Learning to design a minibinder for FhuC

The target is FhuC, the ATP-binding protein of an iron(3+)-hydroxamate importer, from the Terrabacteria group: MIEIKNINQRYNKNGRKKTLEDISLVVKENAITALIGANGAGKSTLLGVITNLIPALSGTVTIDGMDIKRIKTSEVAKKVAILKQTHNINIRITVNDLVEFGRFPHCGGRLTDVDKQKAEESLKYMNLSGLEHRYLDELSGGQRQRAFIAMILAQDTPYIFFDEPLNNLDIKYSVEMMKVIKNLVIELNKTVVVVLHDINFASAYADHIIAMKDGRIISQGSPKDIITKAVLDDVFDHDFNIVEQDGKSVCLYYDKM

The starting design is a 63-residue minibinder: MRYDGDIILRDGDNYFSRRAEFDDDDFLELFLLLRELFFPRRAYPYSYRDGDRRSYVFAFRWD

Folding the sequences together gives this model.
Amino acid sequence: MIEIKNINQRYNKNGRKKTLEDISLVVKENAITALIGANGAGKSTLLGVITNLIPALSGTVTIDGMDIKRIKTSEVAKKVAILKQTHNINIRITVNDLVEFGRFPHCGGRLTDVDKQKAEESLKYMNLSGLEHRYLDELSGGQRQRAFIAMILAQDTPYIFFDEPLNNLDIKYSVEMMKVIKNLVIELNKTVVVVLHDINFASAYADHIIAMKDGRIISQGSPKDIITKAVLDDVFDHDFNIVEQDGKSVCLYYDKM
Amino acid sequence: MRYDGDIILRDGDNYFSRRAEFDDDDFLELFLLLRELFFPRRAYPYSYRDGDRRSYVFAFRWD
């Protein structure tokens, strides 16, 4: 269980403006939690604090009852994985080699048969069988993203954080990506937090939504609780129209005609 | 400039090496990704040249 209690954060220790102000939440286990809000709301900073990549001014983050600052970092790497944007990585390496990098926290560079088996299983799970010896630059954009997720799966952590995984994907690949993330929860019992810009993807795929503004949590709950005009107008400073289709809330944000 | 060479992940005396083709920007981006993924206490990226080949080492410490 990941618990965040009274987190405050500021990049300039002596500055006046906090990037995160009094953040408290519990990450819903075995579920997809979507983190939404305008740019500058503190979403990526919150992920960095939760994963101990960014120091907080005050407050605590606990993972499975242990303060993340007191856990050995080698053990953090076995509990938590965070995947940020990968589109800037143009290395010519095989898919198998990339996925095997995910085992490094477990083996320290001395790959065992178990590590190789975990990498192979992750490749198969991500539907990359037969592509193991292909180079990363020979893959479609969707296959390339699956390769990076396979690396995360090989790391074999119960908690996975995706920082804007849909960025630069067309709609077909964005839908495929959300299906993959959903299967990590349903089939592999992972706990996932995902930063999403598209409100309708959060509405359609998340089990829980956390809406942020100006370094604060404005509201959180189910999609039906959060994808409402009252919440979204405040969070994004925009005039939304929310409709229901097939039991899901759909956010219309274009201007009225 | 792209180089043919090795990416080496190192933890003390333990390491593994993989052949790759990359440039300095690719190296930096991969280093940042792996550092964030592995949560090392310290990370020491360095490179060396052996003829036309270049090796990039990601030395991670968790102590």
């Amino acid at each position: 269980m990941i618990e965040i209690k009274n987190i405050n954060q500021r990049y300039n220790k002596n500055g006046r403006k906090k990037t995160l102000e009094d953040i408290s939440l519990v990450v819903k286990e075995n579920a997809i939690t979507a983190l939404i809000g305008a740019n500058g709301a503190g979403k990526s900073t919150l992920l960095g604090v939760i994963t101990n990549l960014i120091p907080a001014l005050s407050g605590t983050v606990t993972i499975d009852g242990m303060d993340i600052k007191r856990i050995k970092t080698s053990e953090v790497a076995k509990k938590v994985a965070i995947l940020k944007q990968t589109h800037n990585i143009n290395i010519r390496i095989t898919v198998n080699d990339l996925v095997e990098f995910g085992r490094f926290p477990h083996c320290g560079g001395r790959l065992t048969d178990v590590d190789k088996q975990k990498a192979e299983e992750s490749l198969k799970y991500m539907n990359l069988s037969g592509l193991e010896h292909r180079y990363l630059d020979e893959l479609s954009g969707g296959q390339r993203q699956r390769a990076f997720i396979a690396m995360i799966l090989a790391q074999d952590t119960p908690y996975i954080f995706f920082d804007e995984p849909l960025n630069n994907l067309d709609i077909k690949y964005s839908v495929e990506m959300m299906k993959v993330i959903k299967n990590l929860v349903i089939e592999l019992n992972k706990t996932v937090v995902v930063v999403l810009h598209d409100i309708n993807f959060a509405s359609a795929y998340a089990d829980h939504i956390i809406a942020m503004k100006d370094g604060r949590i404005i509201s959180q709950g189910s999609p039906k609780d959060i994808i409402t005009k009252a919440v979204l107008d405040d969070v994004f400073d925009h005039d939304f129209n929310i409709v229901e289709q097939d039991g899901k809330s759909v956010c219309l944000y274009y201007d009225k005609m | 400039m792209r180089y043919d060479g090795d990416i080496i992940l190192r933890d003390g005396d333990n390491y593994f090496s993989r052949r790759a083709e990359f440039d300095d920007d690719d190296f930096l981006e991969l280093f940042l990704l792996l550092r964030e993924l592995f949560f090392p206490r310290r990370a020491y990226p360095y490179s060396y040249r052996d003829g036309d080949r270049r090796s990039y080492v990601f030395a991670f410490r968790w102590d």

The binder lays its strands across target Phe101 and Phe104, while its helix runs from the target loop around Ile89 and Ile91 toward Met151 and Gln155. Every structure and outcome here is computed, and none has been measured. Each binder mutant is compared with the parent sequence, meaning the best design so far.

Problem. Binder Asp11 touches target Phe104 and Gly108, Glu21 pairs backbones with target Arg92, and Asp26 touches target Ile91 and hydrogen-bonds to the Asn90 backbone. How would you characterise the predicted outcome of Asp11Ser + Glu21Ile + Asp26Asn?

Solution. Predicted binding is essentially unchanged, and the parent sequence stays. These positions lose target Gly108 and Ile91, but both hydrogen bonds survive, plausibly because backbone pairing needs no particular side chain and asparagine resembles aspartate.

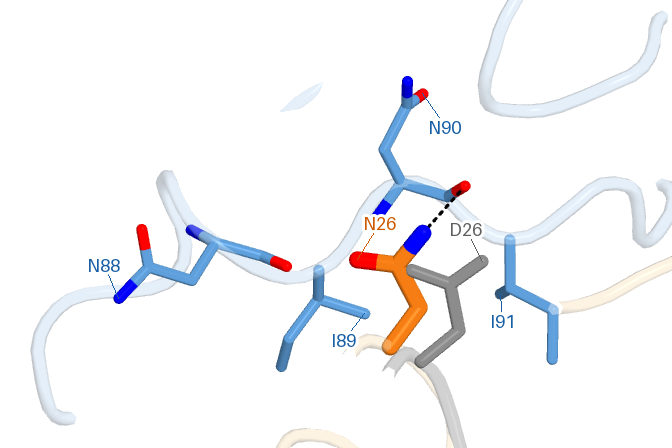
Asp26Asn beside target Asn90 and Ile91, with the old side chain gray, the new one orange and target residues blue. Here and below, any dashes link polar atoms that lie close in one sampled model; some don't hold up in repeat predictions, and the text doesn't count them.

Problem. In the binder helix, Leu32 has no lasting partner, while Leu37 touches target Ala81, Met151, Ile152 and Gln155. Is binding predicted to be better with Leu32Glu + Leu37Ala?

Solution. Yes, better, and both mutations carry forward. Ala37 keeps only its backbone hydrogen bond to target Gln155, and Glu32 finds no partner, but binder Phe38 gains target Gly102 and Gln155. A smaller neighbour may let that ring settle, though either mutation could be responsible.

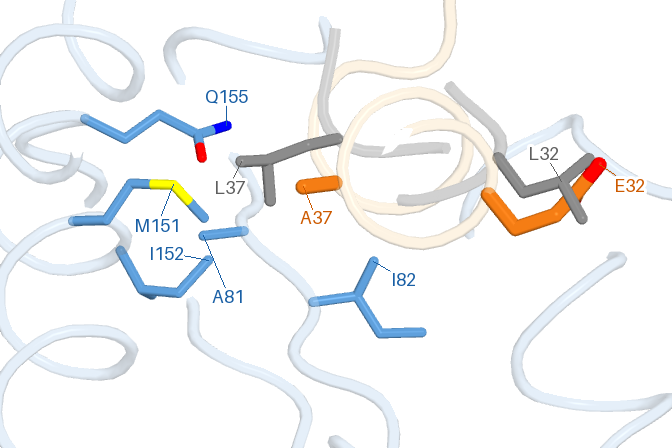
Leu37Ala and Leu32Glu, with target Ala81, Met151, Ile152 and Gln155.

Problem. Leu9, on the binder's first strand, rests against target Phe101 and Phe104, and helix residue Glu29 meets target His87 and Ile89. Is Leu9Val + Glu29Trp predicted to be a stronger or weaker binder than the parent sequence?

Solution. Weaker, so it is dropped. Val9 keeps both aromatic partners, and Trp29 adds target Thr86, Phe148 and a hydrogen bond to His87. These richer contacts do not explain the decline.

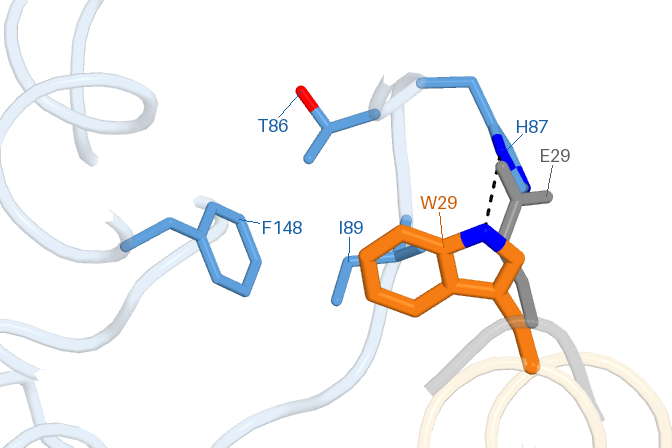
Glu29Trp among target Thr86, His87, Ile89 and Phe148.

Problem. Binder strand residue Asn14 touches target Arg110, and loop residue Phe39 sits among target Thr51, Leu53, Val76, Ala77, Val80 and Ile82. Is Asn14Arg + Phe39Leu a predicted upgrade?

Solution. Yes, an upgrade, and both are kept. Arg14 shifts to target Gly108. Leu39 gives up target Ile82 and a backbone hydrogen bond to Thr73 but holds the rest. This largely aliphatic patch may suit leucine, although neither mutation is tested alone.

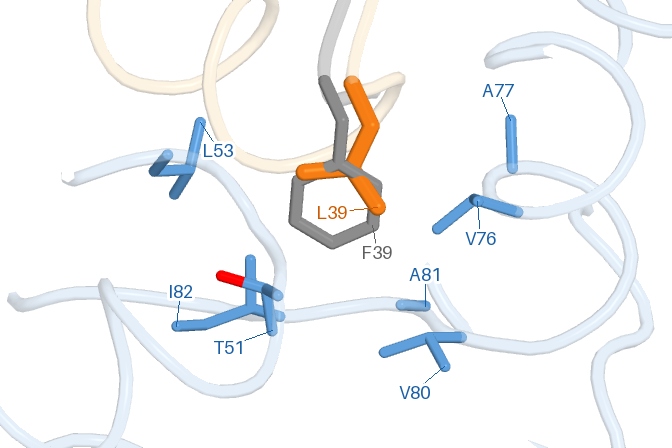
Phe39Leu against target Thr51, Leu53, Val76, Ala77 and Val80.

Problem. Binder Leu39 now occupies that patch, and Leu9 still meets target Phe101 and Phe104. What is the predicted outcome of Leu9Phe + Leu39Tyr?

Solution. Predicted binding is greatly impaired, so both leucines stay. Tyr39 trades target Val76 for Ile82 and restores the Thr73 bond. Phe9 keeps its partners, but binder Ile7 and Arg18 lose target Phe101. Crowding on the strands or a hydroxyl in greasy surroundings could be the cause.

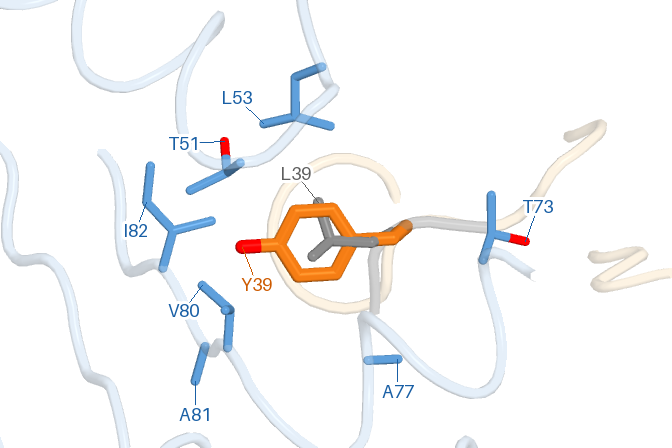
Leu39Tyr with target Leu53, Thr73, Val80 and Ile82.

Problem. Binder Tyr15 pairs backbones with target Gly108. Near the binder's end, Trp62 touches target Ser74, Phe104 and Pro105 and makes a backbone hydrogen bond to Thr73. Is binding expected to be better with Tyr15Ser + Trp62Tyr?

Solution. No, about the same, and neither is adopted. Ser15 only grazes the target, and Tyr62 loses target Pro105 and the Thr73 bond. New backbone pairing between binder Phe16 and target Gly109 may compensate.

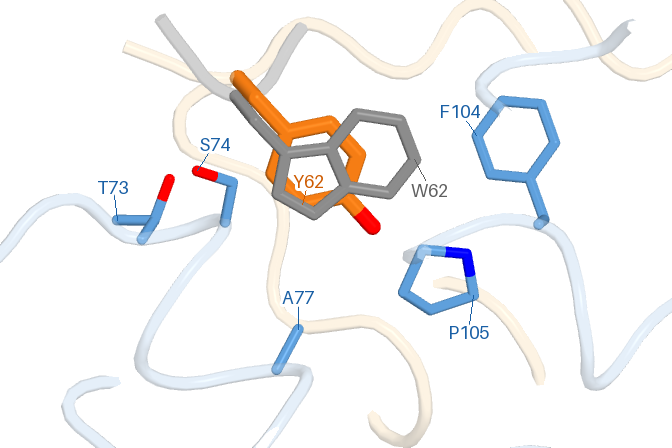
Trp62Tyr near target Thr73, Ser74, Phe104 and Pro105.

Problem. Binder helix residue Leu33 nestles against target Leu83, Thr86, Ile89 and Phe148, while Ala37 bonds to target Gln155. Is Leu33Phe + Ala37Leu modelled as stronger or weaker?

Solution. Weaker, and it is set aside. Both new side chains reach target Met151, but Leu37 loses the Gln155 hydrogen bond, and binder Asp26 loses its bond to target Asn90. Added bulk may displace the helix, which fits the earlier gain when residue 37 shrinks.

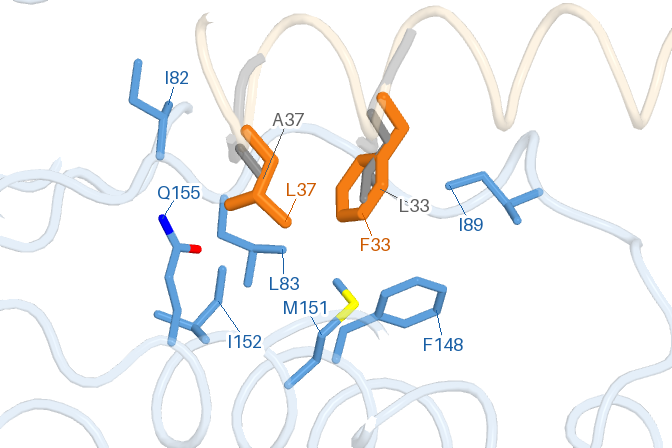
Leu33Phe and Ala37Leu facing target Leu83, Phe148, Met151 and Gln155.

Problem. Binder Glu29 and Leu33, a helical turn apart, both touch target Ile89. Is Glu29Tyr + Leu33Tyr a computed upgrade?

Solution. No, a downgrade, so the parent sequence stands. Both tyrosines leave target Ile89: Tyr29 meets target His87, and Tyr33 exchanges target Leu83 for Lys84 and Met151. Large rings seem to fit this helix face poorly.

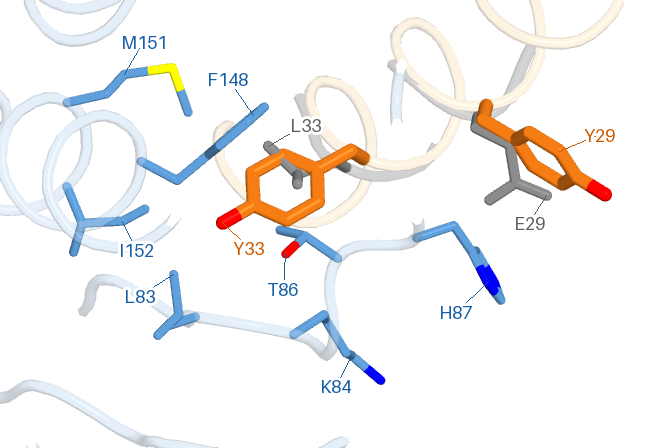
Leu33Tyr and Glu29Tyr with target Lys84, His87, Phe148 and Met151.

Problem. Binder Asp26 touches target Ile91 and bonds to the Asn90 backbone, while Arg35, further along the helix, brushes target Leu53. How would you characterise predicted binding with Asp26His + Arg35Leu?

Solution. Severely impaired, and neither is kept. His26 bonds to the backbone of target Asn88 instead, Leu35 remains peripheral, and binder Ile7 and Leu33 lose target Ile91 and Leu83 respectively. Histidine may disturb the fit against the target loop, but removing arginine's charge could also matter.

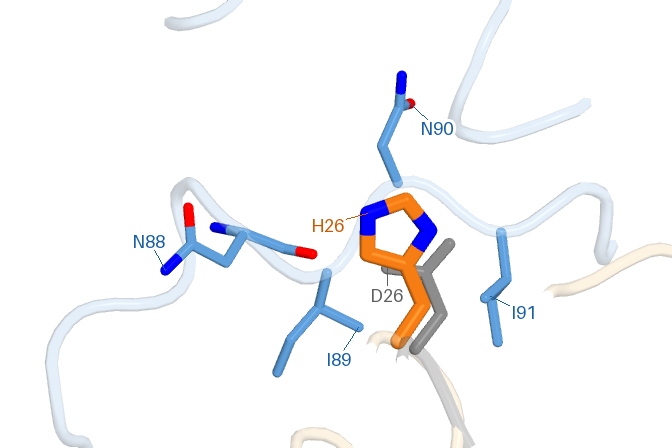
Asp26His beside target Asn88, Ile89, Asn90 and Ile91.

Problem. Binder Leu30 touches target Ile91, and Phe38, ending the helix, lies against target Phe101, Gly102, Phe104 and Pro105. Is binding predicted to be better with Leu30Met + Phe38Asp?

Solution. No, far worse, and the mutant is discarded. It cannot be placed reliably on the target, so its contacts are unknown. A likely cause is putting a charge where a ring covered a nonpolar surface.

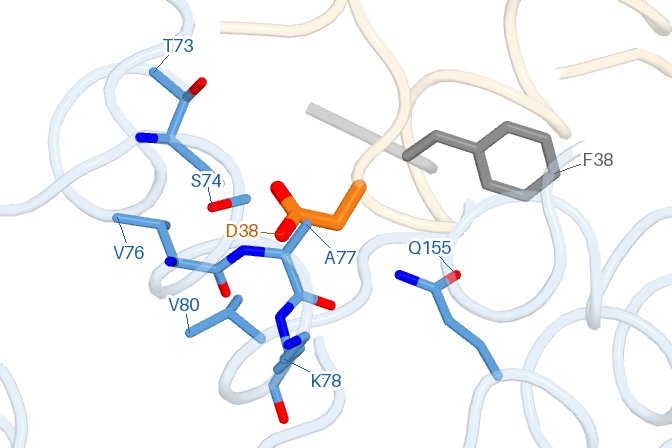
Phe38Asp, laid onto the earlier design's pose, with target Thr73, Ala77, Val80 and Gln155.

Problem. Binder strand residue Arg10 only skims target Phe104, part of the surface that binder Phe38 covers. Is Arg10Val + Phe38Val expected to be stronger or weaker?

Solution. Much weaker, so it too is discarded. Again no trustworthy placement emerges. Valine is nonpolar, which suggests that position 38 also needs size or aromatic shape, though both mutants there carry a second change.

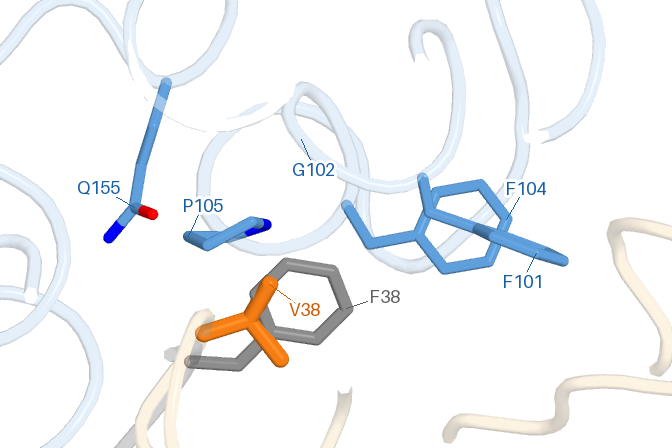
Phe38Val with target Phe101, Gly102, Phe104 and Pro105.

Problem. Arg18, on the binder's second strand, touches target Phe101 and forms salt bridges with Asp97 and Glu100. Binder Arg10 skims target Phe104, and Asp26 bonds to target Asn90. Is Arg10Tyr + Arg18His + Asp26Ser a predicted upgrade?

Solution. No, a downgrade, and none is retained. Tyr10 stays marginal, and Ser26 bonds to the backbones of target Asn88 and Asn90. His18 hydrogen-bonds to target Asp97 but forms no salt bridge, a plausible cost of a shorter, mostly neutral side chain.

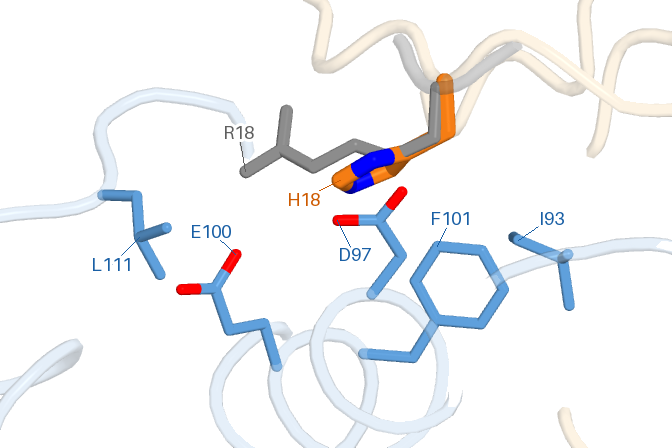
Arg18His near target Ile93, Asp97, Glu100 and Phe101.

Problem. Binder Arg18 thus keeps its salt bridges, and Tyr15 its backbone pairing with target Gly108. What is the computed outcome of Tyr15Phe + Arg18Tyr?

Solution. Predicted binding is impaired, and the parent sequence remains. Phe15 loses the pairing, and Tyr18 offers target Glu100 a hydrogen bond in place of the salt bridges. Since the Ser15 mutant tolerates losing that pairing, the missing positive charge is the likelier cause.

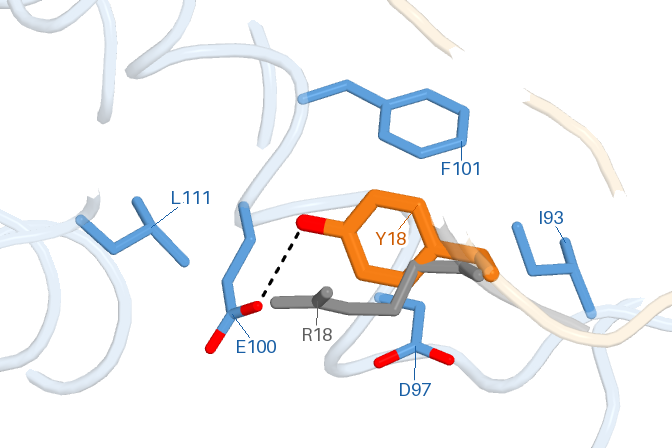
Arg18Tyr near target Asp97, Glu100 and Phe101.

Problem. Binder helix residue Glu36 touches target Leu53 and Lys84. Is binding predicted to be better with Glu36Ala?

Solution. Yes, better, and this lone mutation carries forward. Ala36 touches only target Lys84. The starting design's salt bridge to that lysine is already absent from the parent sequence, so alanine may remove a poorly compensated charge while favoring the helix.

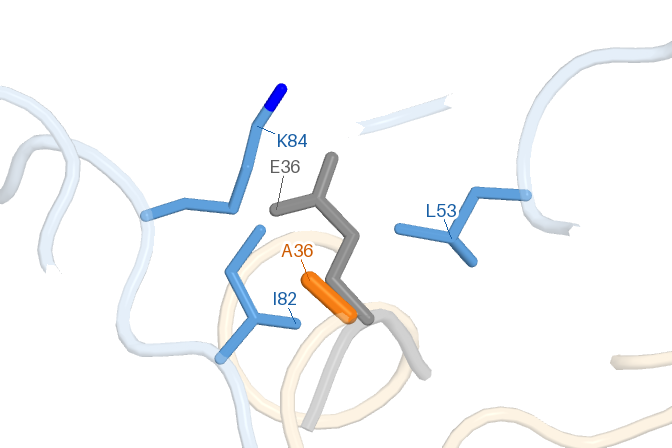
Glu36Ala beside target Leu53, Ile82 and Lys84.

Problem. Binder Glu29 lies against target His87 and Ile89. Is Glu29Leu modelled as a stronger or weaker binder?

Solution. Weaker, so glutamate stays. Leu29 retains only target Ile89, and binder Arg2 loses a salt bridge to target Asp137. Together with the tryptophan and tyrosine mutants, this suggests that the position prefers a flexible, charged side chain.

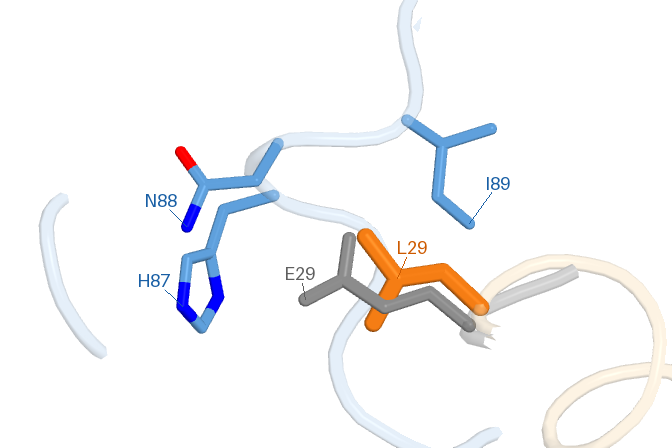
Glu29Leu beside target His87, Asn88 and Ile89.

Problem. Binder strand residue Phe16 touches target Glu100, Phe101, Phe104 and Leu111. Binder loop residue Phe22 meets target Ile91, and Asp50, on the third strand, has no lasting partner. Is Phe16Leu + Phe22Leu + Asp50Leu a predicted upgrade?

Solution. Yes, an upgrade, and all are kept. Leu16 holds target Phe101 and Phe104, Leu22 holds target Ile91, and Leu50 stays unengaged. Binder Ala20, Leu33 and Phe38 gain target Ile93, Ile89 and Gly102 respectively, although the hydrogen bonds to target Asn90 disappear. Smaller side chains may allow closer seating, but no single mutation can be credited.

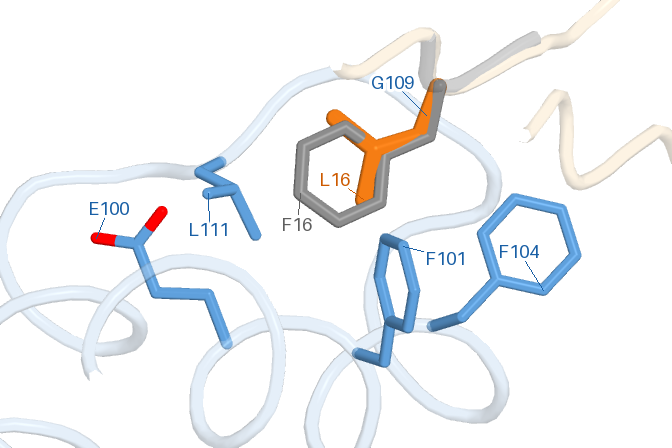
Phe16Leu with target Glu100, Phe101, Phe104 and Leu111.

This mutant is the best design overall, predicted to bind far better than the start and with a confidently modelled interface. It carries Asn14Arg + Phe16Leu + Phe22Leu + Leu32Glu + Glu36Ala + Leu37Ala + Phe39Leu + Asp50Leu.

Its sequence is: MRYDGDIILRDGDRYLSRRAELDDDDFLELFELLRAAFLPRRAYPYSYRLGDRRSYVFAFRWD

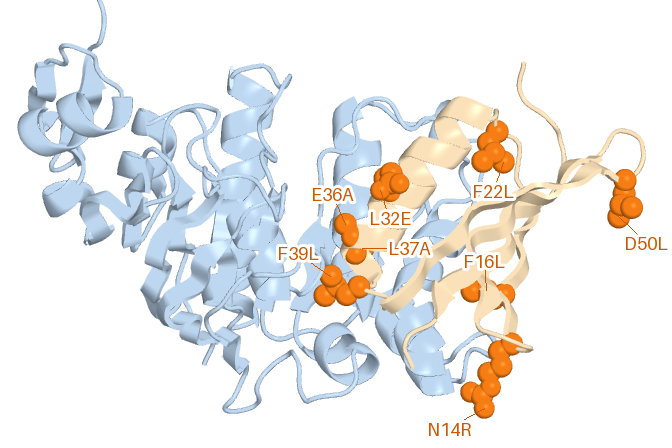
The final complex, with the target pale blue, the binder pale orange and side chains that differ from the start as orange spheres.

The predictions favor a binder that covers target Phe101, Phe104 and Pro105 with nonpolar side chains: phenylalanine at 38, leucines at 9 and 16, and aromatics at 60 and 62. They favor leucine at 33 against target Leu83 and Phe148, leucine at 39 against target Leu53 and Val80, and small alanines at 36 and 37. Charge appears useful at binder Arg18, opposite target Asp97 and Glu100, and at binder Glu29, beside the target loop.

They disfavor small or charged residues at 38, neutral replacements at 18, leucine or aromatics at 29, and rings at 9, 26, 33 and 39. Only positions 29 and 36 are tested alone, so the other preferences remain inferences from combined mutations and modelled contacts.